# Shaping a nanobody against an acyl carrier protein

The starting design is a 121-residue nanobody set against an acyl carrier protein from a Myxococcales bacterium.

Target: MDIESVIEKIDRILVDEFELEPGDVVPEARLREDLELDSLDGMDLIVALEKELGVRVDEKELLRLKTVGEVHTFLRAALAERITA

Starting nanobody: QVQLQESGGGLEQPGGSLRLSCATSGVTFILNLMGWYRQAPGKQRELVATFFDVGVSAYADFVEGRFTISRDNAKNTVYLQMNGLRPEDTAVYYCHALHISDESGEITHYWGQGTQVTVSS

A model of the two together, with the target as the first chain:
């Protein structure tokens, strides 16, 4: 899985898990205010991301992410770390 | 040119504490993450802790809550606070950083020279 396809996969997970409109899932979209995701949705997202990417993240730290773009930025880095030089 | 410089290693007793520091220089771009790896003699290098640019921290299972990674944004410095040290923590600890090109997606890894941590048995 290449790094550039990770963003598309994350967006698909958001759309599918939370029944969002694909056009609403843009980098500047705020998870809580724009996409109306609550803390239970955040937990579901954490589970899906850990399953798909194998990244272990403290729940409190992940809940600090506010926008789709921040989720992209975090997961790109987490996946890149797993692709060792 | 990006350079990572570790400090803070040394000899400690079991149950003791050490704080490792990693200073960066030559950075003209945002590092996507910084973190710590360790390598004991005869073993593969293994991830200890990572601090992501968005402010998220991650730890290997063997840390078991004993270590804390943090970043001082004002000093471009990452720390590893190591408490409850055990003899199996004995290793060379390497500062690590990663950059992903916004244009190409190319991944670049940066490594420090390492600092020795020894916990007496």

Numbering is sequential along each chain, without an antibody scheme. Every structure and outcome here is a computed prediction, untested by experiment.

The nanobody's CDR2 residues Phe52, Val54 and Val56 gather around target Phe74. Binder Leu33, Leu47 and Thr50 meet target Glu81, with Thr50 hydrogen-bonding to it. In CDR3, Leu98, Ile100 and Ile107 cover target Ala80, while framework Asp61 forms a salt bridge with target Arg56.

All mutations are in the nanobody. Each design is built on and compared with the reference, the best so far, initially this starting design.

## Design 1

Q: What happens with isoleucine in place of Phe52, aspartate in place of Gly55 and methionine in place of His109?

A: Predicted binding is much weaker, and no reliable pose emerges. Phe52 lies against target Phe74, Ala77 and Ala78, which isoleucine may cover less well. Asp55 could also repel target Glu61. His109 only grazes the target.

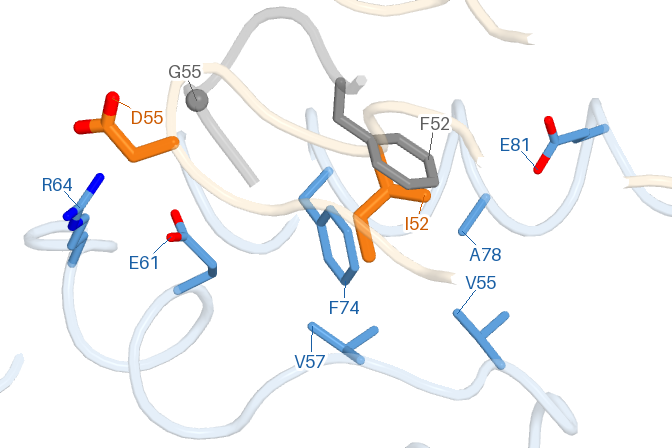
Ile52 and Asp55 (orange; old side chains gray) are overlaid on the reference pose near target Glu61 and Phe74 (blue). In every panel, a dashed line is a polar contact in that particular model; the text follows the consensus of the predictions, so the two can differ.

## Design 2

Q: How does the complex respond to serine in place of Leu33, tyrosine in place of Phe52 and methionine in place of Val56?

A: Computed binding is essentially unchanged, so the reference stays. Tyr52 keeps the ring's contacts and adds a hydrogen bond to target Glu81, while binder Leu98 gains target Ala77. However, Ser33 gives up Leu33's packing against target Ala77 and Glu81, and Met56 loses target Glu61. Gains and losses may cancel.

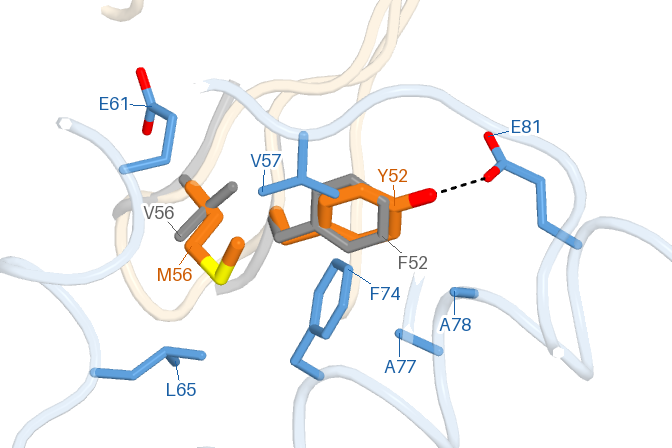
Tyr52 and Met56 appear with target Leu65, Phe74 and Glu81.

## Design 3

Q: What follows from isoleucine in place of Phe52, phenylalanine in place of Val56 and lysine in place of Ser57?

A: The design underperforms badly in silico and finds no dependable placement. Position 52 again loses its ring, and Phe56 may crowd valine's spot against target Glu61, Leu65 and Phe74. Ser57 has little contact to lose.

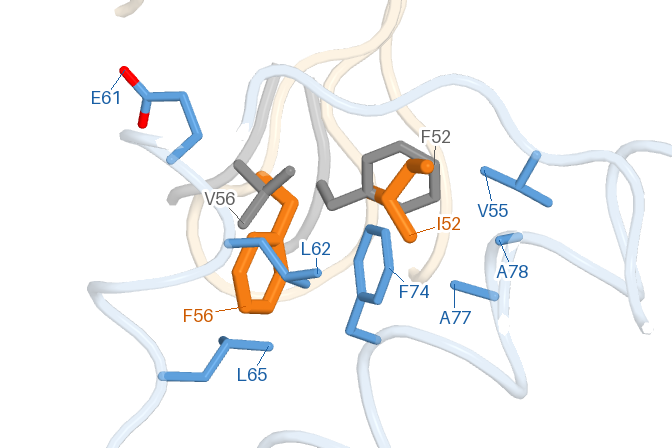
Phe56 and Ile52 are overlaid on the reference pose beside target Leu65 and Phe74.

## Design 4

Q: What is the effect of proline in place of both Gly55 and Gly105, with leucine in place of Val56?

A: Computed binding drops sharply, leaving the pose uncertain. Both glycines only brush the target, but proline restricts the backbone and could distort their loops. Leu56 also reshapes a side chain resting on target Leu65 and Phe74.

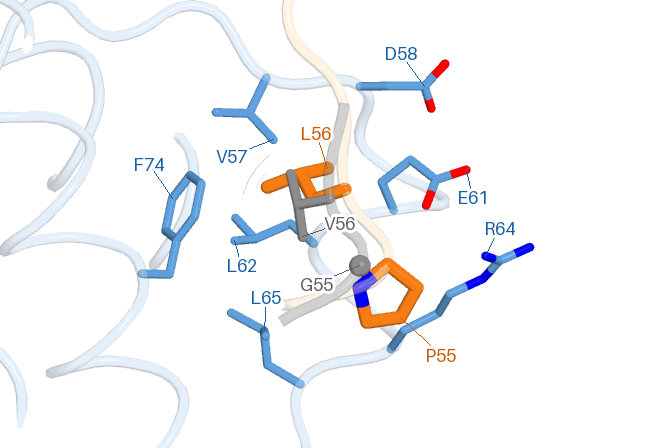
Leu56 and Pro55 are overlaid on the reference pose near target Glu61, Arg64 and Leu65.

## Design 5

Q: How does a design fare with valine in place of Phe52, arginine in place of Gly55 and phenylalanine in place of Asp102?

A: It is predicted to destabilize the complex greatly, with no trustworthy pose. Valine probably cannot span the ring's patch around target Phe74. Arg55 brings positive charge near target Arg64, and Phe102 removes negative charge near target Arg76.

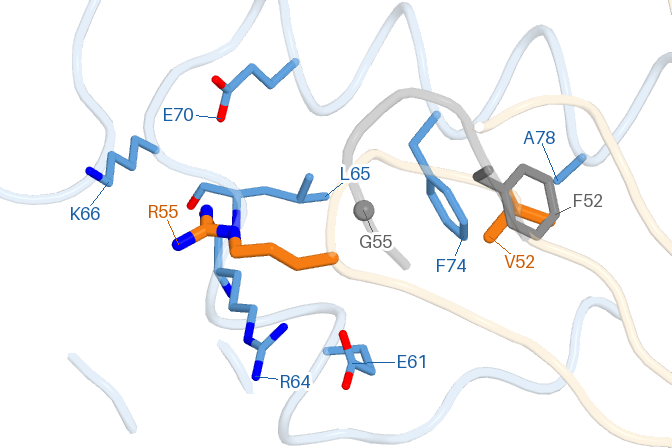
Val52 and Arg55 are overlaid on the reference pose with target Arg64 and Phe74.

## Design 6

Q: What comes of tyrosine in place of Leu33, threonine in place of Ser57 and alanine in place of Ile100?

A: Predicted binding is far weaker, and the placement is unresolved. Tyrosine may be too bulky for leucine's space against target Ala77 and Glu81, while alanine probably forfeits Ile100's reach to target Arg76 and Ala80.

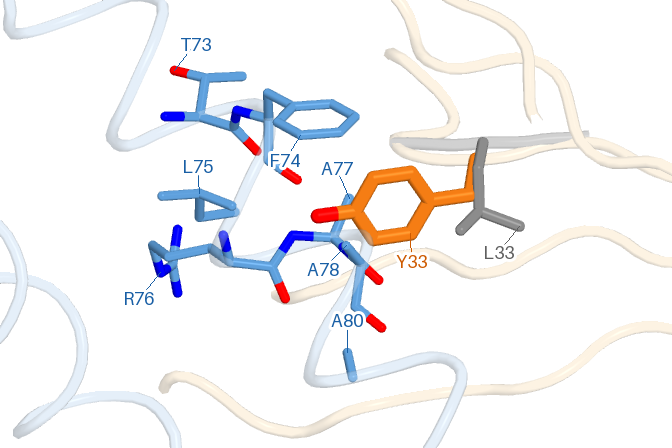
Tyr33 is overlaid on the reference pose beside target Phe74, Ala77 and Ala78.

## Design 7

Q: What happens with lysine in place of both Leu33 and Val54, and valine in place of His109?

A: Computed binding falls steeply, without a credible pose. Lys33 might pair with target Glu81, but Val54 sits against target Leu65, Thr73 and Phe74, a largely nonpolar patch where burying a charge is probably costly.

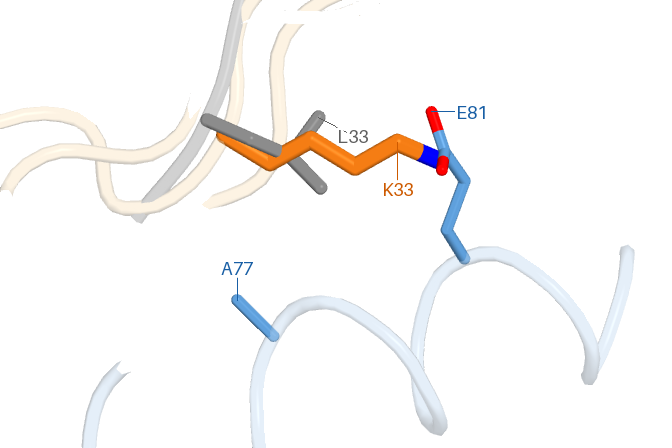
Lys33 is overlaid on the reference pose near target Ala77 and Glu81.

## Design 8

Q: What results from isoleucine in place of Phe52, tyrosine in place of Leu98 and leucine in place of Ile100?

A: The design heavily underperforms in silico, with no settled pose. It alters both the ring against target Phe74 and the side chains over target Ala80. All three remain largely hydrophobic, suggesting that shape matters too.

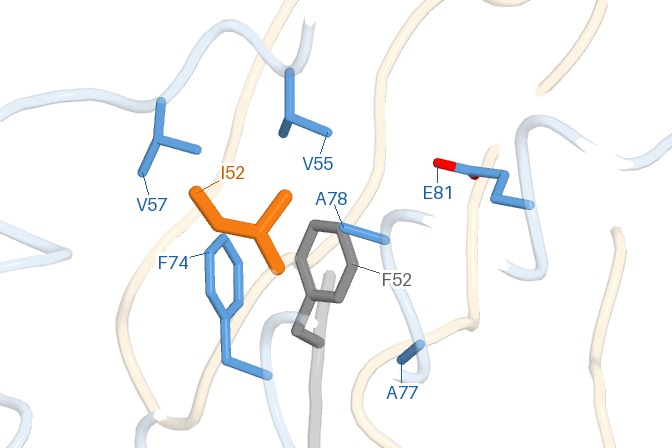
Ile52 is overlaid on the reference pose facing target Phe74, Ala77 and Ala78.

## Design 9

Q: How does the complex respond to serine in place of Asp53, threonine in place of Ala58 and aspartate in place of Ser101?

A: Computed binding goes up, and this becomes the reference, carrying all three mutations forward. The direct contacts explain little: Ser53 newly grazes target Thr73, Thr58 loses a faint contact with target Arg56, and Asp101 only brushes target Arg76, as serine did. Moving a negative charge from near target Glu70 toward Arg76 may help.

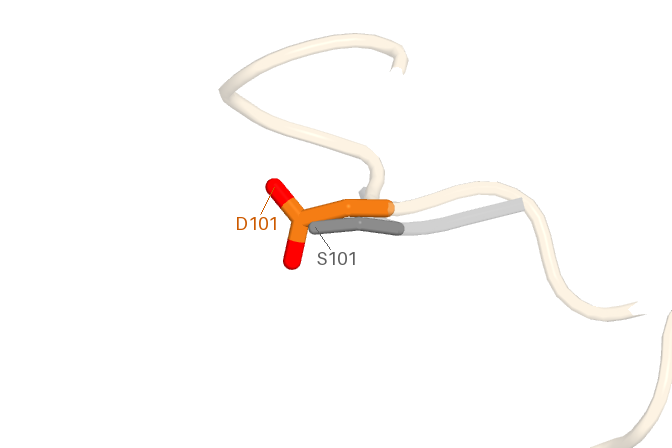
Asp101 is shown, with no target residue close enough to draw.

## Design 10

Q: What follows from leucine in place of Val54, isoleucine in place of Val56 and serine in place of Ile107?

A: The mutations are predicted to destabilize the complex severely, and no pose is convincing. Both valines touch target Leu65 and Phe74, so enlarging them together may overfill that space. Ser107 probably weakens the nonpolar cover on target Ala80.

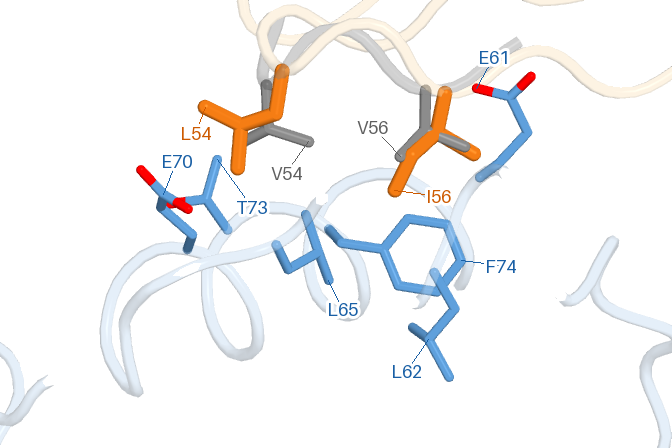
Leu54 and Ile56 appear with target Leu65, Glu70 and Phe74.

## Design 11

Q: What is the effect of threonine in place of Ser53, glutamine in place of Leu98 and leucine in place of Ile107?

A: Predicted binding is much weaker, with the pose in doubt. Ser53 is marginal at the interface, but Leu98 and Ile107 both rest on target Ala80, whose methyl group offers glutamine's amide no partner.

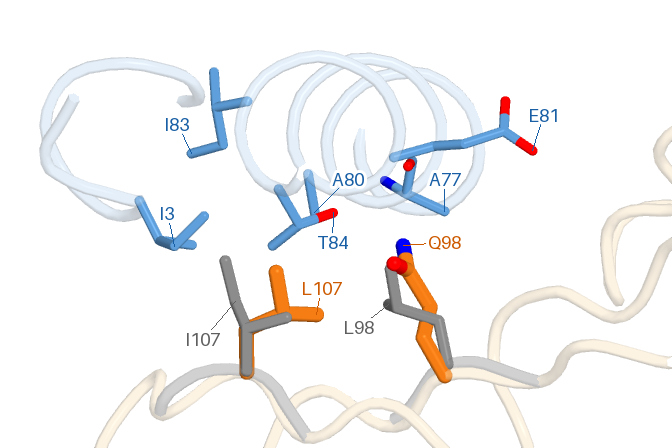
Gln98 and Leu107 are overlaid on the reference pose near target Ala77, Ala80 and Glu81.

## Design 12

Q: How does a design fare with lysine in place of Ser57, phenylalanine in place of Leu98 and asparagine in place of Gly105?

A: It underperforms in silico. Lys57 keeps the backbone hydrogen bond to target Glu61, and Phe98 spreads from target Ala80 to Ala77 and Glu81. Asn105 newly touches target Ile3 and hydrogen-bonds to target Arg76. Binder Leu33 loses target Ala77, perhaps displaced by the ring. Added contacts do not guarantee a better fit.

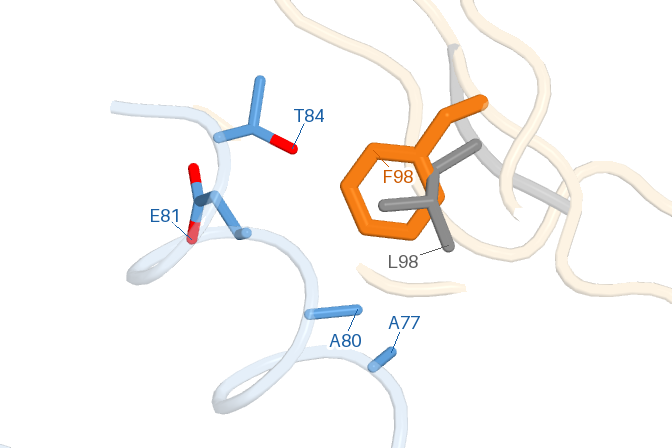
Phe98 appears with target Ala77, Ala80 and Glu81.

## Design 13

Q: What comes of glycine in place of Phe52, histidine in place of Val54 and glutamate in place of Asp102?

A: Computed binding goes far down, and no reliable placement remains. Glycine removes the ring against target Phe74, and histidine puts a larger, polar group by target Leu65. Glutamate keeps the charge but may disturb Asp102's salt bridge with target Arg76 in the reference.

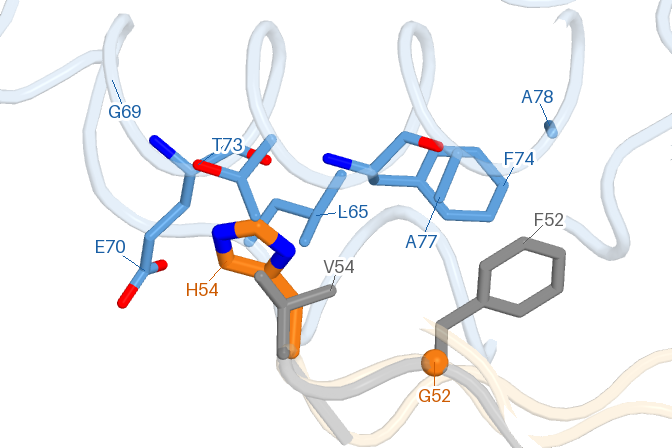
His54 and Gly52 are overlaid on the reference pose near target Leu65 and Phe74.

## Design 14

Q: What happens with isoleucine in place of Phe52, asparagine in place of Gly55 and valine in place of Leu98?

A: Predicted binding is far weaker, again without a dependable pose. Val98 may fall short of target Ala80, and Asn55 reduces loop flexibility. Every design with Ile52 has fared this way, which implicates the lost ring without isolating it.

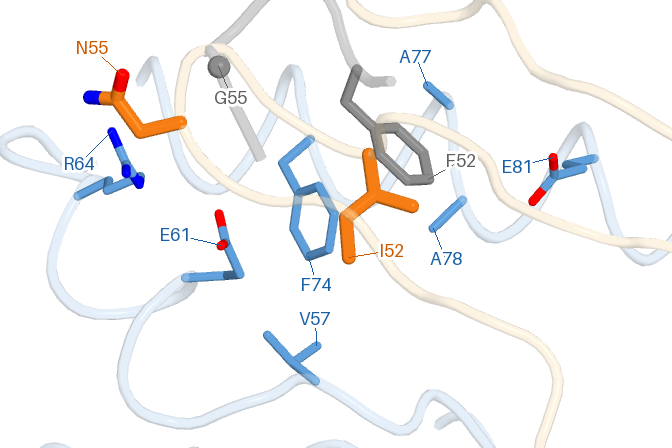
Ile52 and Asn55 are overlaid on the reference pose with target Glu61, Arg64 and Phe74.

## Design 15

Q: What results from aspartate in place of Ser57, tyrosine in place of Leu98 and glutamate in place of Asp101?

A: The design is predicted to destabilize the complex strongly, and its pose is unclear. Ser57's backbone bonds to target Glu61, so aspartate there may bring like charges together. Tyr98 could crowd target Ala80, while Asp101 is peripheral.

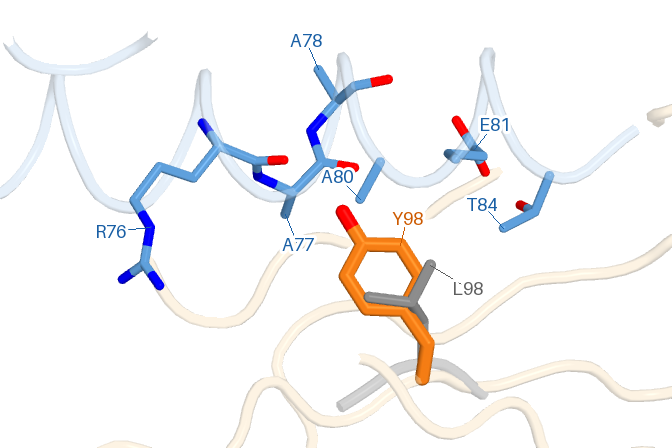
Tyr98 is overlaid on the reference pose beside target Ala77, Ala80 and Glu81.

## Design 16

Q: How does the complex respond to glycine in place of Leu33, tyrosine in place of Phe52 and threonine in place of Ser104?

A: Predicted binding is much stronger, and this becomes the reference with all three mutations. Tyr52 retains target Phe74, Ala77 and Ala78 and hydrogen-bonds to target Glu81. Gly33 gives up leucine's contacts, and position 104 still makes no steady contact.

The pose shifts. Binder Ser57 gains a backbone-to-backbone hydrogen bond with target Asp58 and a side-chain one with target Glu61, while Val56 trades target Glu61 for Leu62. Binder Val54 loses target Thr73, and Ile100 loses target Arg76. Glycine may make room for this reseating. Tyr52 brought no net gain in design 2, so credit belongs to the combination.

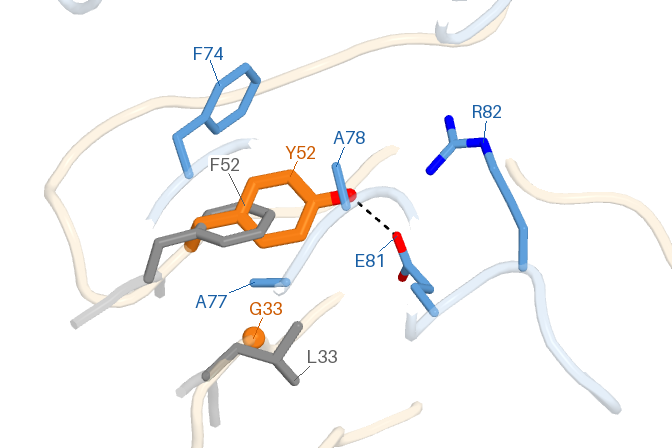
Tyr52 and Gly33 appear with target Phe74, Ala77 and Glu81.

## Design 17

Q: What follows from proline in place of Gly55, tyrosine in place of Thr58 and phenylalanine in place of Tyr59?

A: Computed binding goes down sharply. Thr58 nestles against target Val55, Val57 and Phe74, whereas Tyr58 lies against target Arg56 instead. Phe59 loses the backbone pairing with that arginine, binder Ser57 loses its new bonds, and the contacts shed in design 16 return. Pro55 stays peripheral. The bulky Tyr58 may push CDR2 off the target strand.

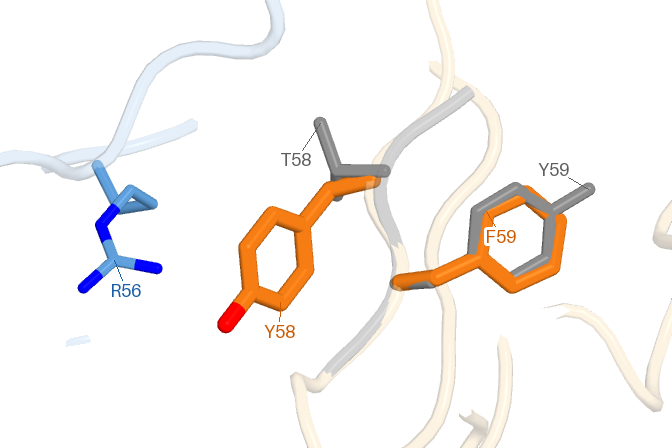
Tyr58 and Phe59 appear near target Arg56, with the old binder overlaid on the new pose.

## Design 18

Q: What is the effect of phenylalanine in place of Ser57, glutamine in place of Leu98 and arginine in place of His109?

A: The design greatly underperforms in silico, with no trustworthy pose. Phenylalanine lacks Ser57's hydroxyl for target Glu61, and glutamine makes Leu98's contact with target Ala77 and Ala80 polar. Arginine may not reproduce His109's fit against target Glu81 and Ala85 or its hydrogen bond to the backbone of target Ile83.

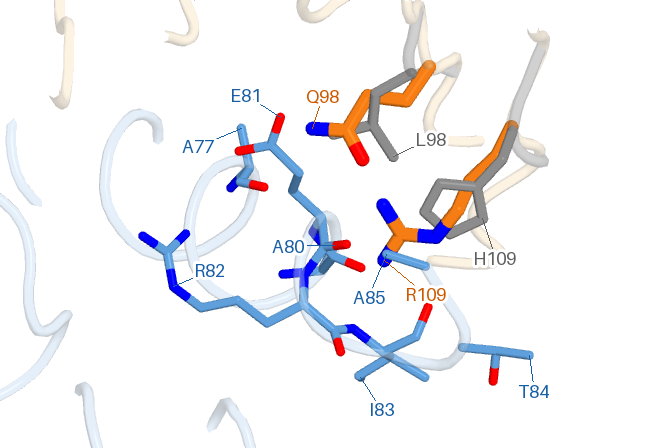
Arg109 and Gln98 are overlaid on the reference pose near target Ala80, Glu81 and Ile83.

## What this target wants

Design 16 is the best overall, with a confidently modelled interface and far stronger predicted binding than the start. It carries Gly33, Tyr52, Ser53, Thr58, Asp101 and Thr104.

Final nanobody: QVQLQESGGGLEQPGGSLRLSCATSGVTFILNGMGWYRQAPGKQRELVATFYSVGVSTYADFVEGRFTISRDNAKNTVYLQMNGLRPEDTAVYYCHALHIDDETGEITHYWGQGTQVTVSS

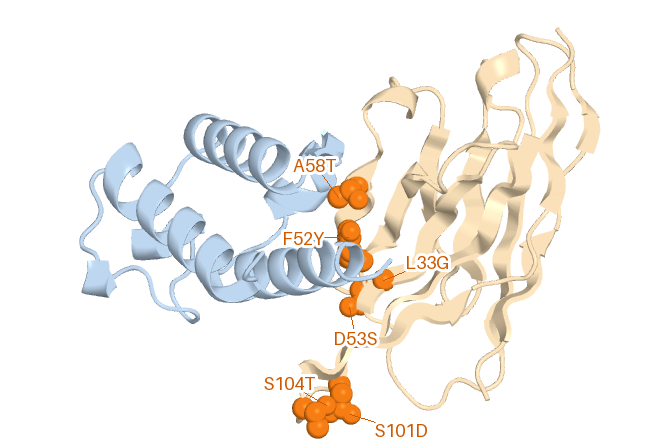
The final complex shows the target in pale blue and the binder in pale orange, with changed side chains as orange spheres.

Because mutations came in groups, single-position preferences are inferences. The predictions favor an aromatic ring at binder position 52 against target Phe74, Ala77 and Ala78, especially tyrosine bonding to target Glu81 alongside Thr50, with glycine at 33. Compact valines at 54 and 56 suit the patch around target Phe74.

They also favor binder Ser57 and Tyr59 pairing backbones with target Asp58 and Arg56, with a small Thr58 between them. Aliphatic Leu98, Ile100 and Ile107 cover target Ala80, and His109 holds the target's tail.

The predictions argue against losing the ring at 52, replacing Gly55, adding bulk at 33 or 58, putting charge at 54, or making the residues over target Ala80 polar or aromatic.